A glycine in a loop of BrxF, just past the end of a helix, offers a binder bare backbone between two leucines. Our target is this P-loop-containing BREX-3 protein from Limosilactobacillus mucosae, and our binder is a nanobody.

Target sequence: MNDELLKAIQQSVNDIQGNYYKLKVIKTKSANVNELCKKLGLPYINVNLQLSLFLMKNQSKNNPLTAQQWINNLCKNYQVIVLDYFELLYKPSLKLQPISLMRNLSKYNGIILIWRYDVHRCSNGKISLVYANPNHLEYQIDDITTEEYMGEDYEI

Starting nanobody: QVQLQESGGGLVQPGGSLRLSCAASGSTSGIITMGWYRQVPGKERELVATIFSNGITNFADSARGRFTISRGNAKNTVYLQMNNLKPEDTAVYYCWSFDYDSGGELTWGQGTQVTVSS

The predicted pose of the binder on its target:
């Protein structure tokens, strides 16, 4: 299990070069992604944790930096970055489209997303990331390409 | 099986430069990632720099802007150019590699000492 996930992370880095959108999505439930990224010398960010810390430091309601500005500034520092645990970006008050945001940022910098939620494969071969907001009873659904998806399993 | 040989360590004054080399030998056709870690006695190894086979690099914050990493023409040799060295850079520097065919195990060199004396 860890061997295959380690290989998938490394292959994502190698495959990301040359794409217009340098975006890869790996579906896993593994708690070991941070340790695997350390083995490969990859920058790894727990977005919920780091964004929460940023927002706490910028608690003045008059002049906060946006979550979007924060993630943009983070990603531009790295040729490739691994982002994990980013449920905070789905918070309705932030008014973000997280996958679309990441895809747009990935034009210039490589982004590997660790996806921990539902994946649906449509009959036409399209792959959809499905996030169910626990407080809203709505789904955010984002399509990705087969080249972007590096998961070990496909779900119906 | 991959074997790694480091060279280029030594004693240097603060502000000086060193170039470390790491040559991979053996079954190297699957190597896709190489890099450098360092270890100060009593501390865990820490990342210095990584280079992937496609040329993507990553640096620790302490190295960014002062160090560069590159691969040789055959991509089986990695160089770490260290400029503006500080006493805090004193450590044993380990080359490492990840071979796609290795089953997820890293290969480490024996280490080379870098000493920056004030």
């Amino acid at each position: 299990m860890n061997d295959e996930l380690l290989k998938a992370i490394q292959q994502s880095v190698n495959d990301i070069q040359g794409n217009y959108y340098k975006l890869k999505v790996i579906k896993t439930k593994s708690a070991n992604v941070n340790e695997l990224c350390k083995k490969l010398g990859l920058p790894y960010i727990n977005v919920n944790l780091q964004l929460s810390l940023f927002l706490m430091k910028n608690q003045s309601k008059n002049n906060p930096l946006t979550a979007q500005q924060w993630i943009n500034n983070l990603c531009k520092n790295y040729q490739v970055i691994v982002l994990d645990y980013f449920e905070l970006l789905y918070k309705p008050s932030l008014k973000l489209q997280p996958i679309s945001l990441m895809r747009n940022l990935s034009k210039y910098n490589g982004i590997i997303l660790i996806w921990r939620y539902d994946v649906h494969r449509c009959s036409n071969g399209k792959i959809s990331l499905v996030y169910a907001n626990p407080n809203h009873l709505e789904y955010q659904i984002d399509d990705i390409t087969t080249e972007e998806y590096m998961g070990e399993d496909y779900e119906i | 099986q991959v074997q790694l040989q480091e060279s280029g360590g030594g004693l240097v004054q603060p502000g000086g430069s060193l170039r470390l080399s790491c040559a991979a030998s053996g079954s190297t056709s699957g190597i896709i990632t190489m890099g450098w870690y360092r270890q100060v006695p009593g501390k865990e190894r820490e990342l210095v720099a990584t280079i992937f086979s496609n040329g993507i690099t990553n640096f620790a914050d302490s190295a960014r802007g002062r160090f560069t990493i590159s691969r040789g023409n055959a991509k089986n040799t990695v160089y770490l150019q260290m400029n503006n060295l500080k006493p805090e850079d004193t450590a044993v520097y380990y080359c490492w590699s990840f071979d796609y065919d290795s089953g997820g195990e890293l290969t480490w060199g024996q280490g080379t000492q870098v000493t920056v004396s004030s």

All structures and outcomes here come from computation, not experiment. Numbering is sequential along each chain, and edits are always in the nanobody. Each step is compared with the reference, the best design so far.

## Step 1

Problem: Gly55 in CDR2 grazes target Gln79, and Leu106 in CDR3 rests on target Lys39. What do Gly55Ala and Leu106Val do?

Solution: Predicted affinity falls. No reliable pose emerges; alanine may restrict the loop, or valine may be too short to reach Lys39.

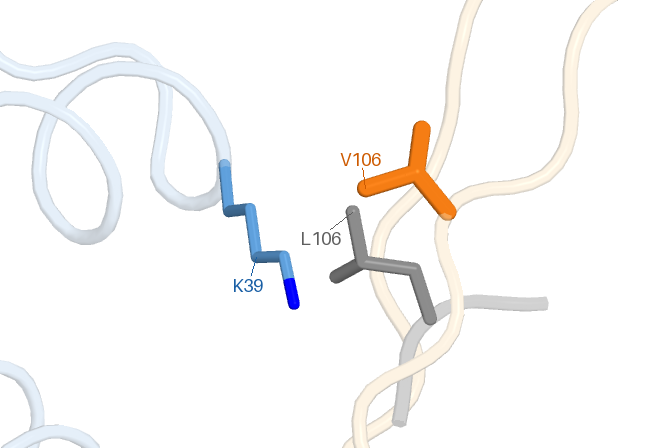
Leu106Val near target Lys39, with the old side chain gray, the new one orange and target residues blue. The close-ups each come from a single predicted structure, whose polar contacts are dashed; the description keeps to bonds found in a majority of the models.

## Step 2

Problem: Phe52 in CDR2 covers target Val13 and Leu42, while Phe98 in CDR3 covers target Leu6, Gln10 and Leu40. How do Phe52Val and Phe98Ile fare?

Solution: The variant is a poorer predicted binder. Its placement is uncertain, but smaller, branched side chains probably cover this largely nonpolar surface less well.

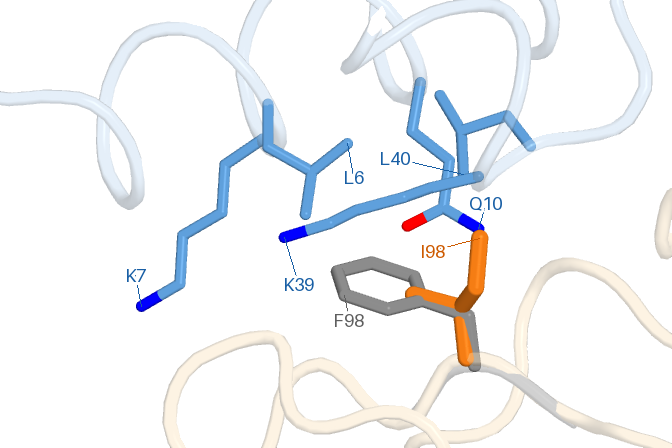
Phe98Ile overlaid on the reference pose, near target Leu6, Gln10 and Leu40.

## Step 3

Problem: Ile32 in CDR1 lies against target Gln10, and Gly103 in CDR3 skims target Asp3. What follows from Ile32Phe and Gly103Asp?

Solution: Predicted affinity rises sharply, making this the reference. The new residues only brush the same partners. However, binder Ile31 now meets target Gln10 and Asn14, and binder Ser53 hydrogen-bonds to Asn14, so the gain may be indirect.

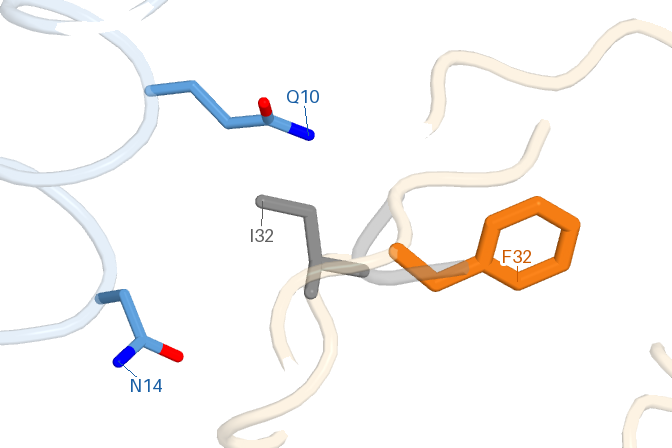
Ile32Phe beside target Gln10 and Asn14.

## Step 4

Problem: In CDR2, Asn54 hydrogen-bonds to the backbone of target Val13 and Asn14, and Ile56 contacts target Val13 and Val80. What about Asn54Phe with Ile56Thr?

Solution: This is a much poorer predicted binder, with no dependable pose. Phenylalanine's ring cannot replace those hydrogen bonds, and threonine offers less nonpolar surface; either could be responsible.

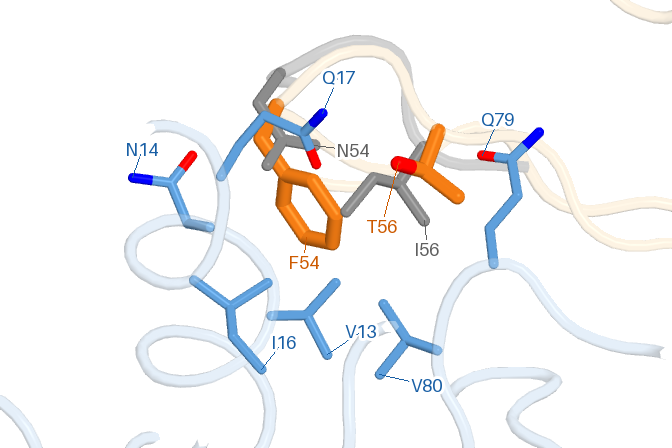
Asn54Phe and Ile56Thr overlaid on the reference pose, near target Val13, Asn14 and Val80.

## Step 5

Problem: Asn58 in CDR2 bonds to target Gly41's backbone and touches target Pro43. Trp96 in CDR3 leans on target Leu40. What do Asn58Tyr and Trp96Gln bring?

Solution: Predicted affinity falls steeply. The complex is unresolved; tyrosine may crowd the target loop, while glutamine gives up a broad ring against leucine.

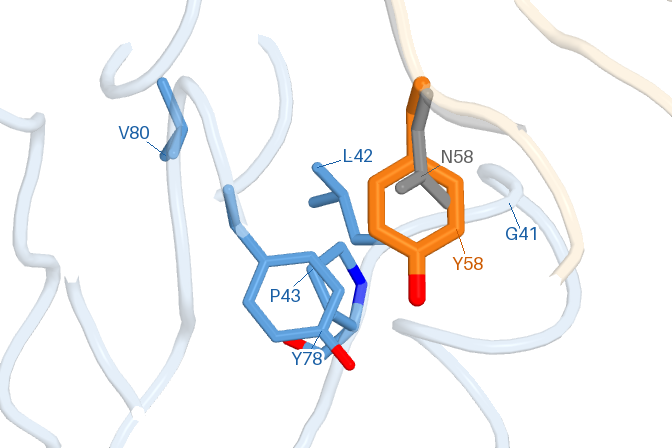
Asn58Tyr overlaid on the reference pose, near target Gly41 and Pro43.

## Step 6

Problem: In CDR1, Phe32 brushes target Gln10 and Thr33 hydrogen-bonds to it. How do Phe32Leu and Thr33Asp compare?

Solution: They make a far poorer predicted binder. Its pose is unreliable, though a charge near target Leu40 or the lost ring could be costly.

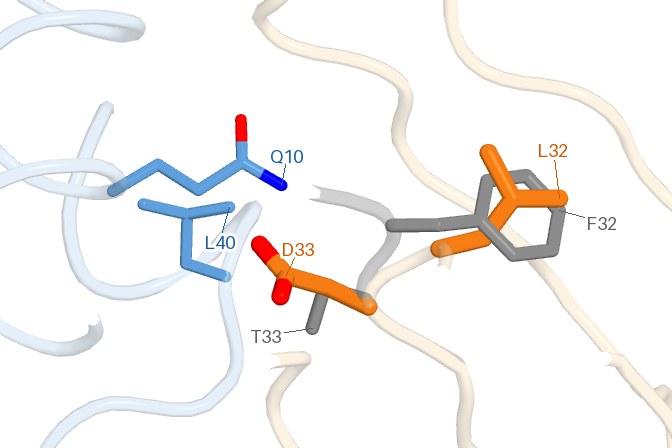
Phe32Leu and Thr33Asp overlaid on the reference pose, near target Gln10 and Leu40.

## Step 7

Problem: Phe52 covers target Val13 and Leu42. Phe98 contacts target Leu6, Lys7, Gln10 and Leu40, with a backbone hydrogen bond to Gln10. What happens with Phe52Tyr and Phe98Met?

Solution: Predicted affinity falls a long way, and no clear pose forms. Tyrosine may push a hydroxyl into nonpolar surroundings, and methionine lacks a flat face.

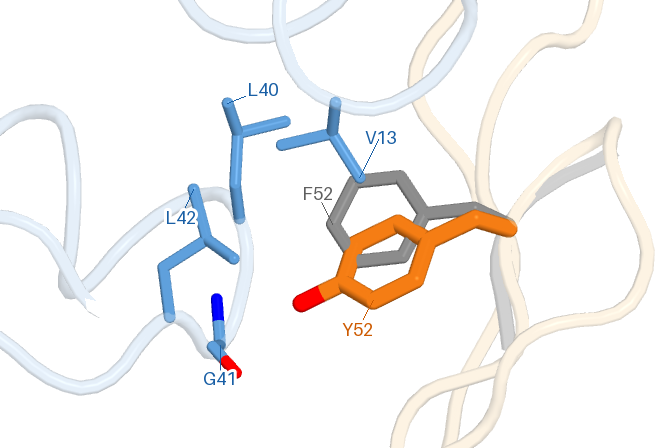
Phe52Tyr overlaid on the reference pose, near target Val13 and Leu42.

## Step 8

Problem: Thr33 bonds to target Gln10. Tyr100 in CDR3 touches and hydrogen-bonds to target Lys7, through its own backbone, and target Gln11. What do Thr33Arg and Tyr100Phe do?

Solution: The result is a much poorer predicted binder that cannot be placed reliably. Arginine may be too large here, and phenylalanine lacks tyrosine's hydroxyl.

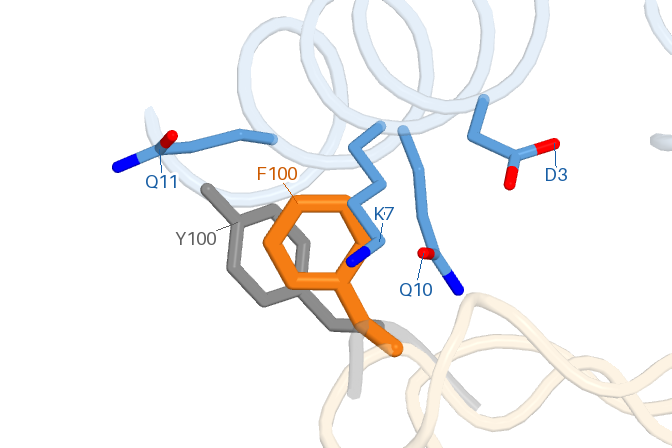
Tyr100Phe overlaid on the reference pose, near target Lys7 and Gln11.

## Step 9

Problem: Thr50 in CDR2 sits against target Gly41 and bonds to target Leu40's backbone. Asn54 bonds to the backbone of target Val13 and Asn14. What follows from Thr50Asn and Asn54Lys?

Solution: Predicted affinity falls heavily. The pose is doubtful, but both replacements are longer and may not suit such close backbone contacts.

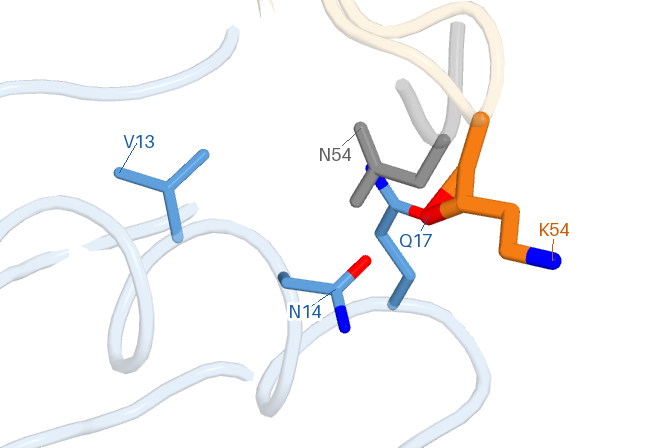
Asn54Lys near target Val13, Asn14 and Gln17.

## Step 10

Problem: Thr33 bonds to target Gln10, and Leu106 rests on target Lys39. How do Thr33Ser and Leu106Lys fare?

Solution: This better predicted binder becomes the reference. Ser33 bonds to target Leu40's backbone, and Lys106 to that of target Lys38 and Lys39 while still resting on Lys39. Carbonyls at a helix end plausibly welcome these donors. Binder Phe32 now contacts target Gln10, Val13 and Leu40, although binder Ile31 loses its contacts and framework Tyr37 its bond to Lys38.

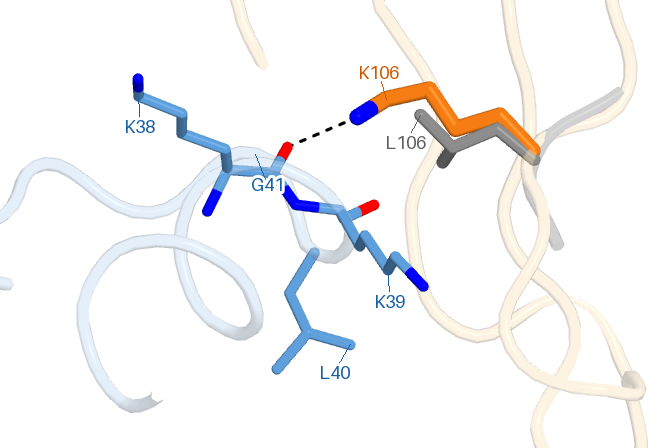
Leu106Lys near target Lys38 and Lys39, with the old binder overlaid on the new pose.

## Step 11

Problem: Ser53 in CDR2 now only grazes target Asn14, while Tyr100 hydrogen-bonds to it. What about Ser53His with Tyr100Met?

Solution: Predicted affinity falls sharply. His53 gains a hydrogen bond to Asn14, while Met100 loses one and just skims target Gln10. These contacts do not explain so large a drop.

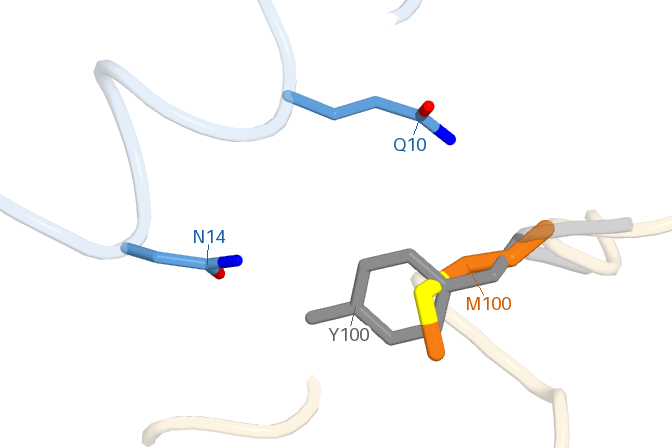
Tyr100Met near target Gln10 and Asn14.

## Step 12

Problem: Phe32 lies against target Gln10, Val13 and Leu40, and Phe59 in CDR2 brushes target Tyr78. What do Phe32Tyr and Phe59Tyr bring?

Solution: The added hydroxyls give a far poorer predicted binder, without a trustworthy pose. Burying a polar group near Val13 and Leu40 is one possible cause.

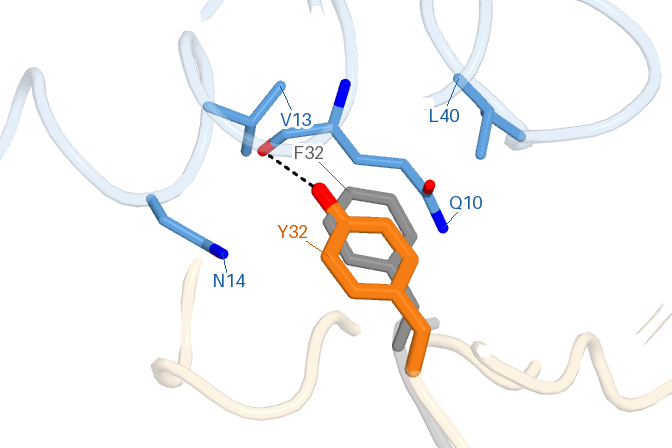
Phe32Tyr near target Gln10, Val13 and Leu40.

## Step 13

Problem: Asn54 now bonds to target Val13's backbone and, through its own backbone, to target Gln17. Ile56 contacts target Ile16, Gln79 and Val80. How do Asn54Phe and Ile56Thr fare on this reference?

Solution: Again predicted affinity falls steeply and the pose is uncertain. As in step 4, the edits probably put the wrong polarity at one or both positions.

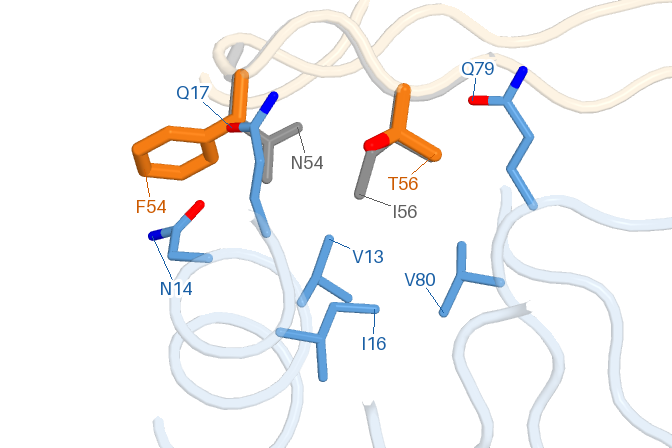
Asn54Phe and Ile56Thr overlaid on the reference pose, near target Val13, Ile16, Gln17 and Val80.

## Step 14

Problem: Phe52 spans target Val13, Leu42 and Val80. Thr57 in CDR2 bonds to target Gln79 through both backbone and side chain. What happens with Phe52Ile and Thr57Ile?

Solution: The variant is a much poorer predicted binder. Ile52 reaches only Val13, and Ile57 keeps only the backbone bond. Both losses probably contribute.

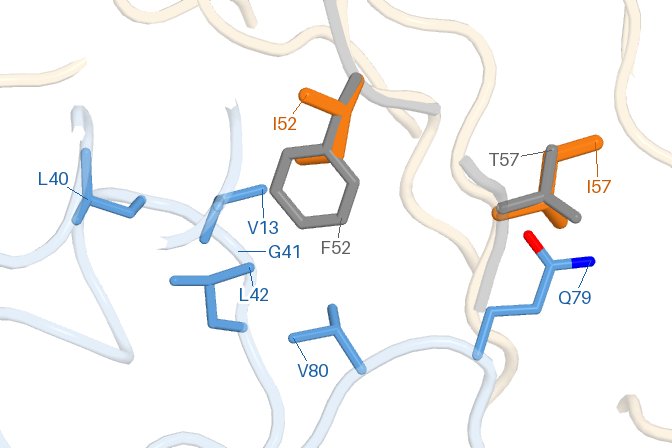
Phe52Ile and Thr57Ile near target Val13, Leu42, Gln79 and Val80.

## Step 15

Problem: Ile56 contacts target Ile16, Gln79 and Val80, and Tyr100 bonds to target Asn14. What follows from Ile56Leu and Tyr100Ser?

Solution: Predicted affinity rises, and both edits enter the reference. Leu56 keeps the same partners, while Ser100 merely grazes target Gln10. Leucine may fit more comfortably, but the contacts do not account for the gain.

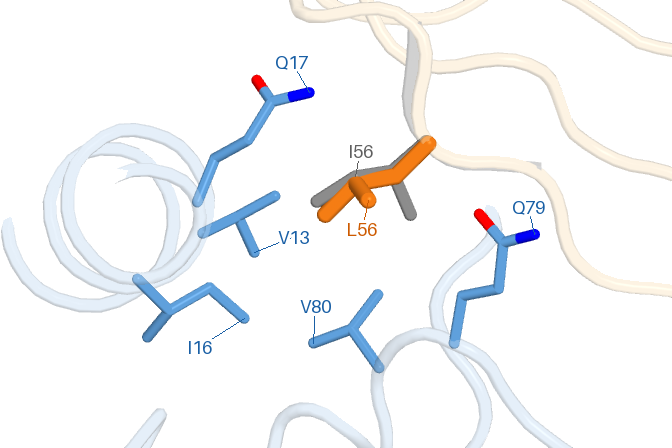
Ile56Leu near target Ile16, Gln79 and Val80.

## What the target wants

The design from step 15 is the best overall, a far better predicted binder than the start, with a confidently modelled interface. It carries Ile32Phe, Thr33Ser, Ile56Leu, Tyr100Ser, Gly103Asp and Leu106Lys.

Final nanobody: QVQLQESGGGLVQPGGSLRLSCAASGSTSGIFSMGWYRQVPGKERELVATIFSNGLTNFADSARGRFTISRGNAKNTVYLQMNNLKPEDTAVYYCWSFDSDSDGEKTWGQGTQVTVSS

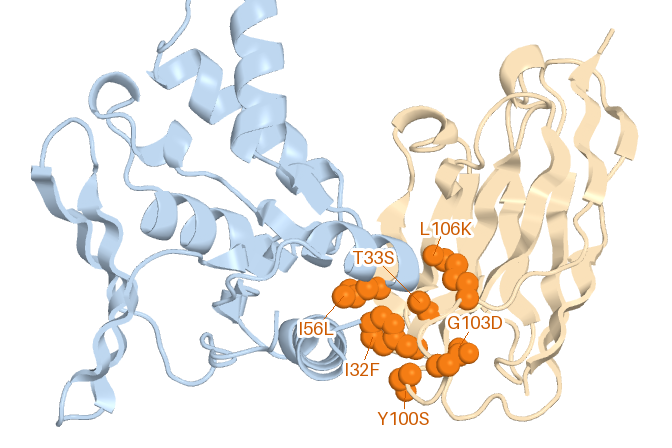
The final complex, target pale blue and binder pale orange, with side chains that differ from the start as orange spheres.

Edits came in pairs, so individual preferences remain inferences. The predictions favor nonpolar cover for target Val13, Ile16, Leu40, Leu42 and Val80, supplied by binder Phe32, Phe52, Leu56, Trp96 and Phe98.

They also favor compact polar residues that bond to target backbone: Ser33 to Leu40, Thr50 to Gly41, Asn54 to Val13, and Asn58 to Gln79 and Val80. Binder Thr57 bonds to target Gln79, and framework Arg64 to target Asn77's backbone. At the helix end, binder Lys106 reaches the backbone of target Lys38 and Lys39, while binder Glu105 forms a salt bridge with Lys39.

On the binder, the predictions argue against replacing the rings at 32, 52, 96 and 98, even with tyrosine at 32 or 52. They likewise disfavor charge at 33, longer side chains at 50, 54 and 58, threonine at 56, and losing the hydroxyl at 57.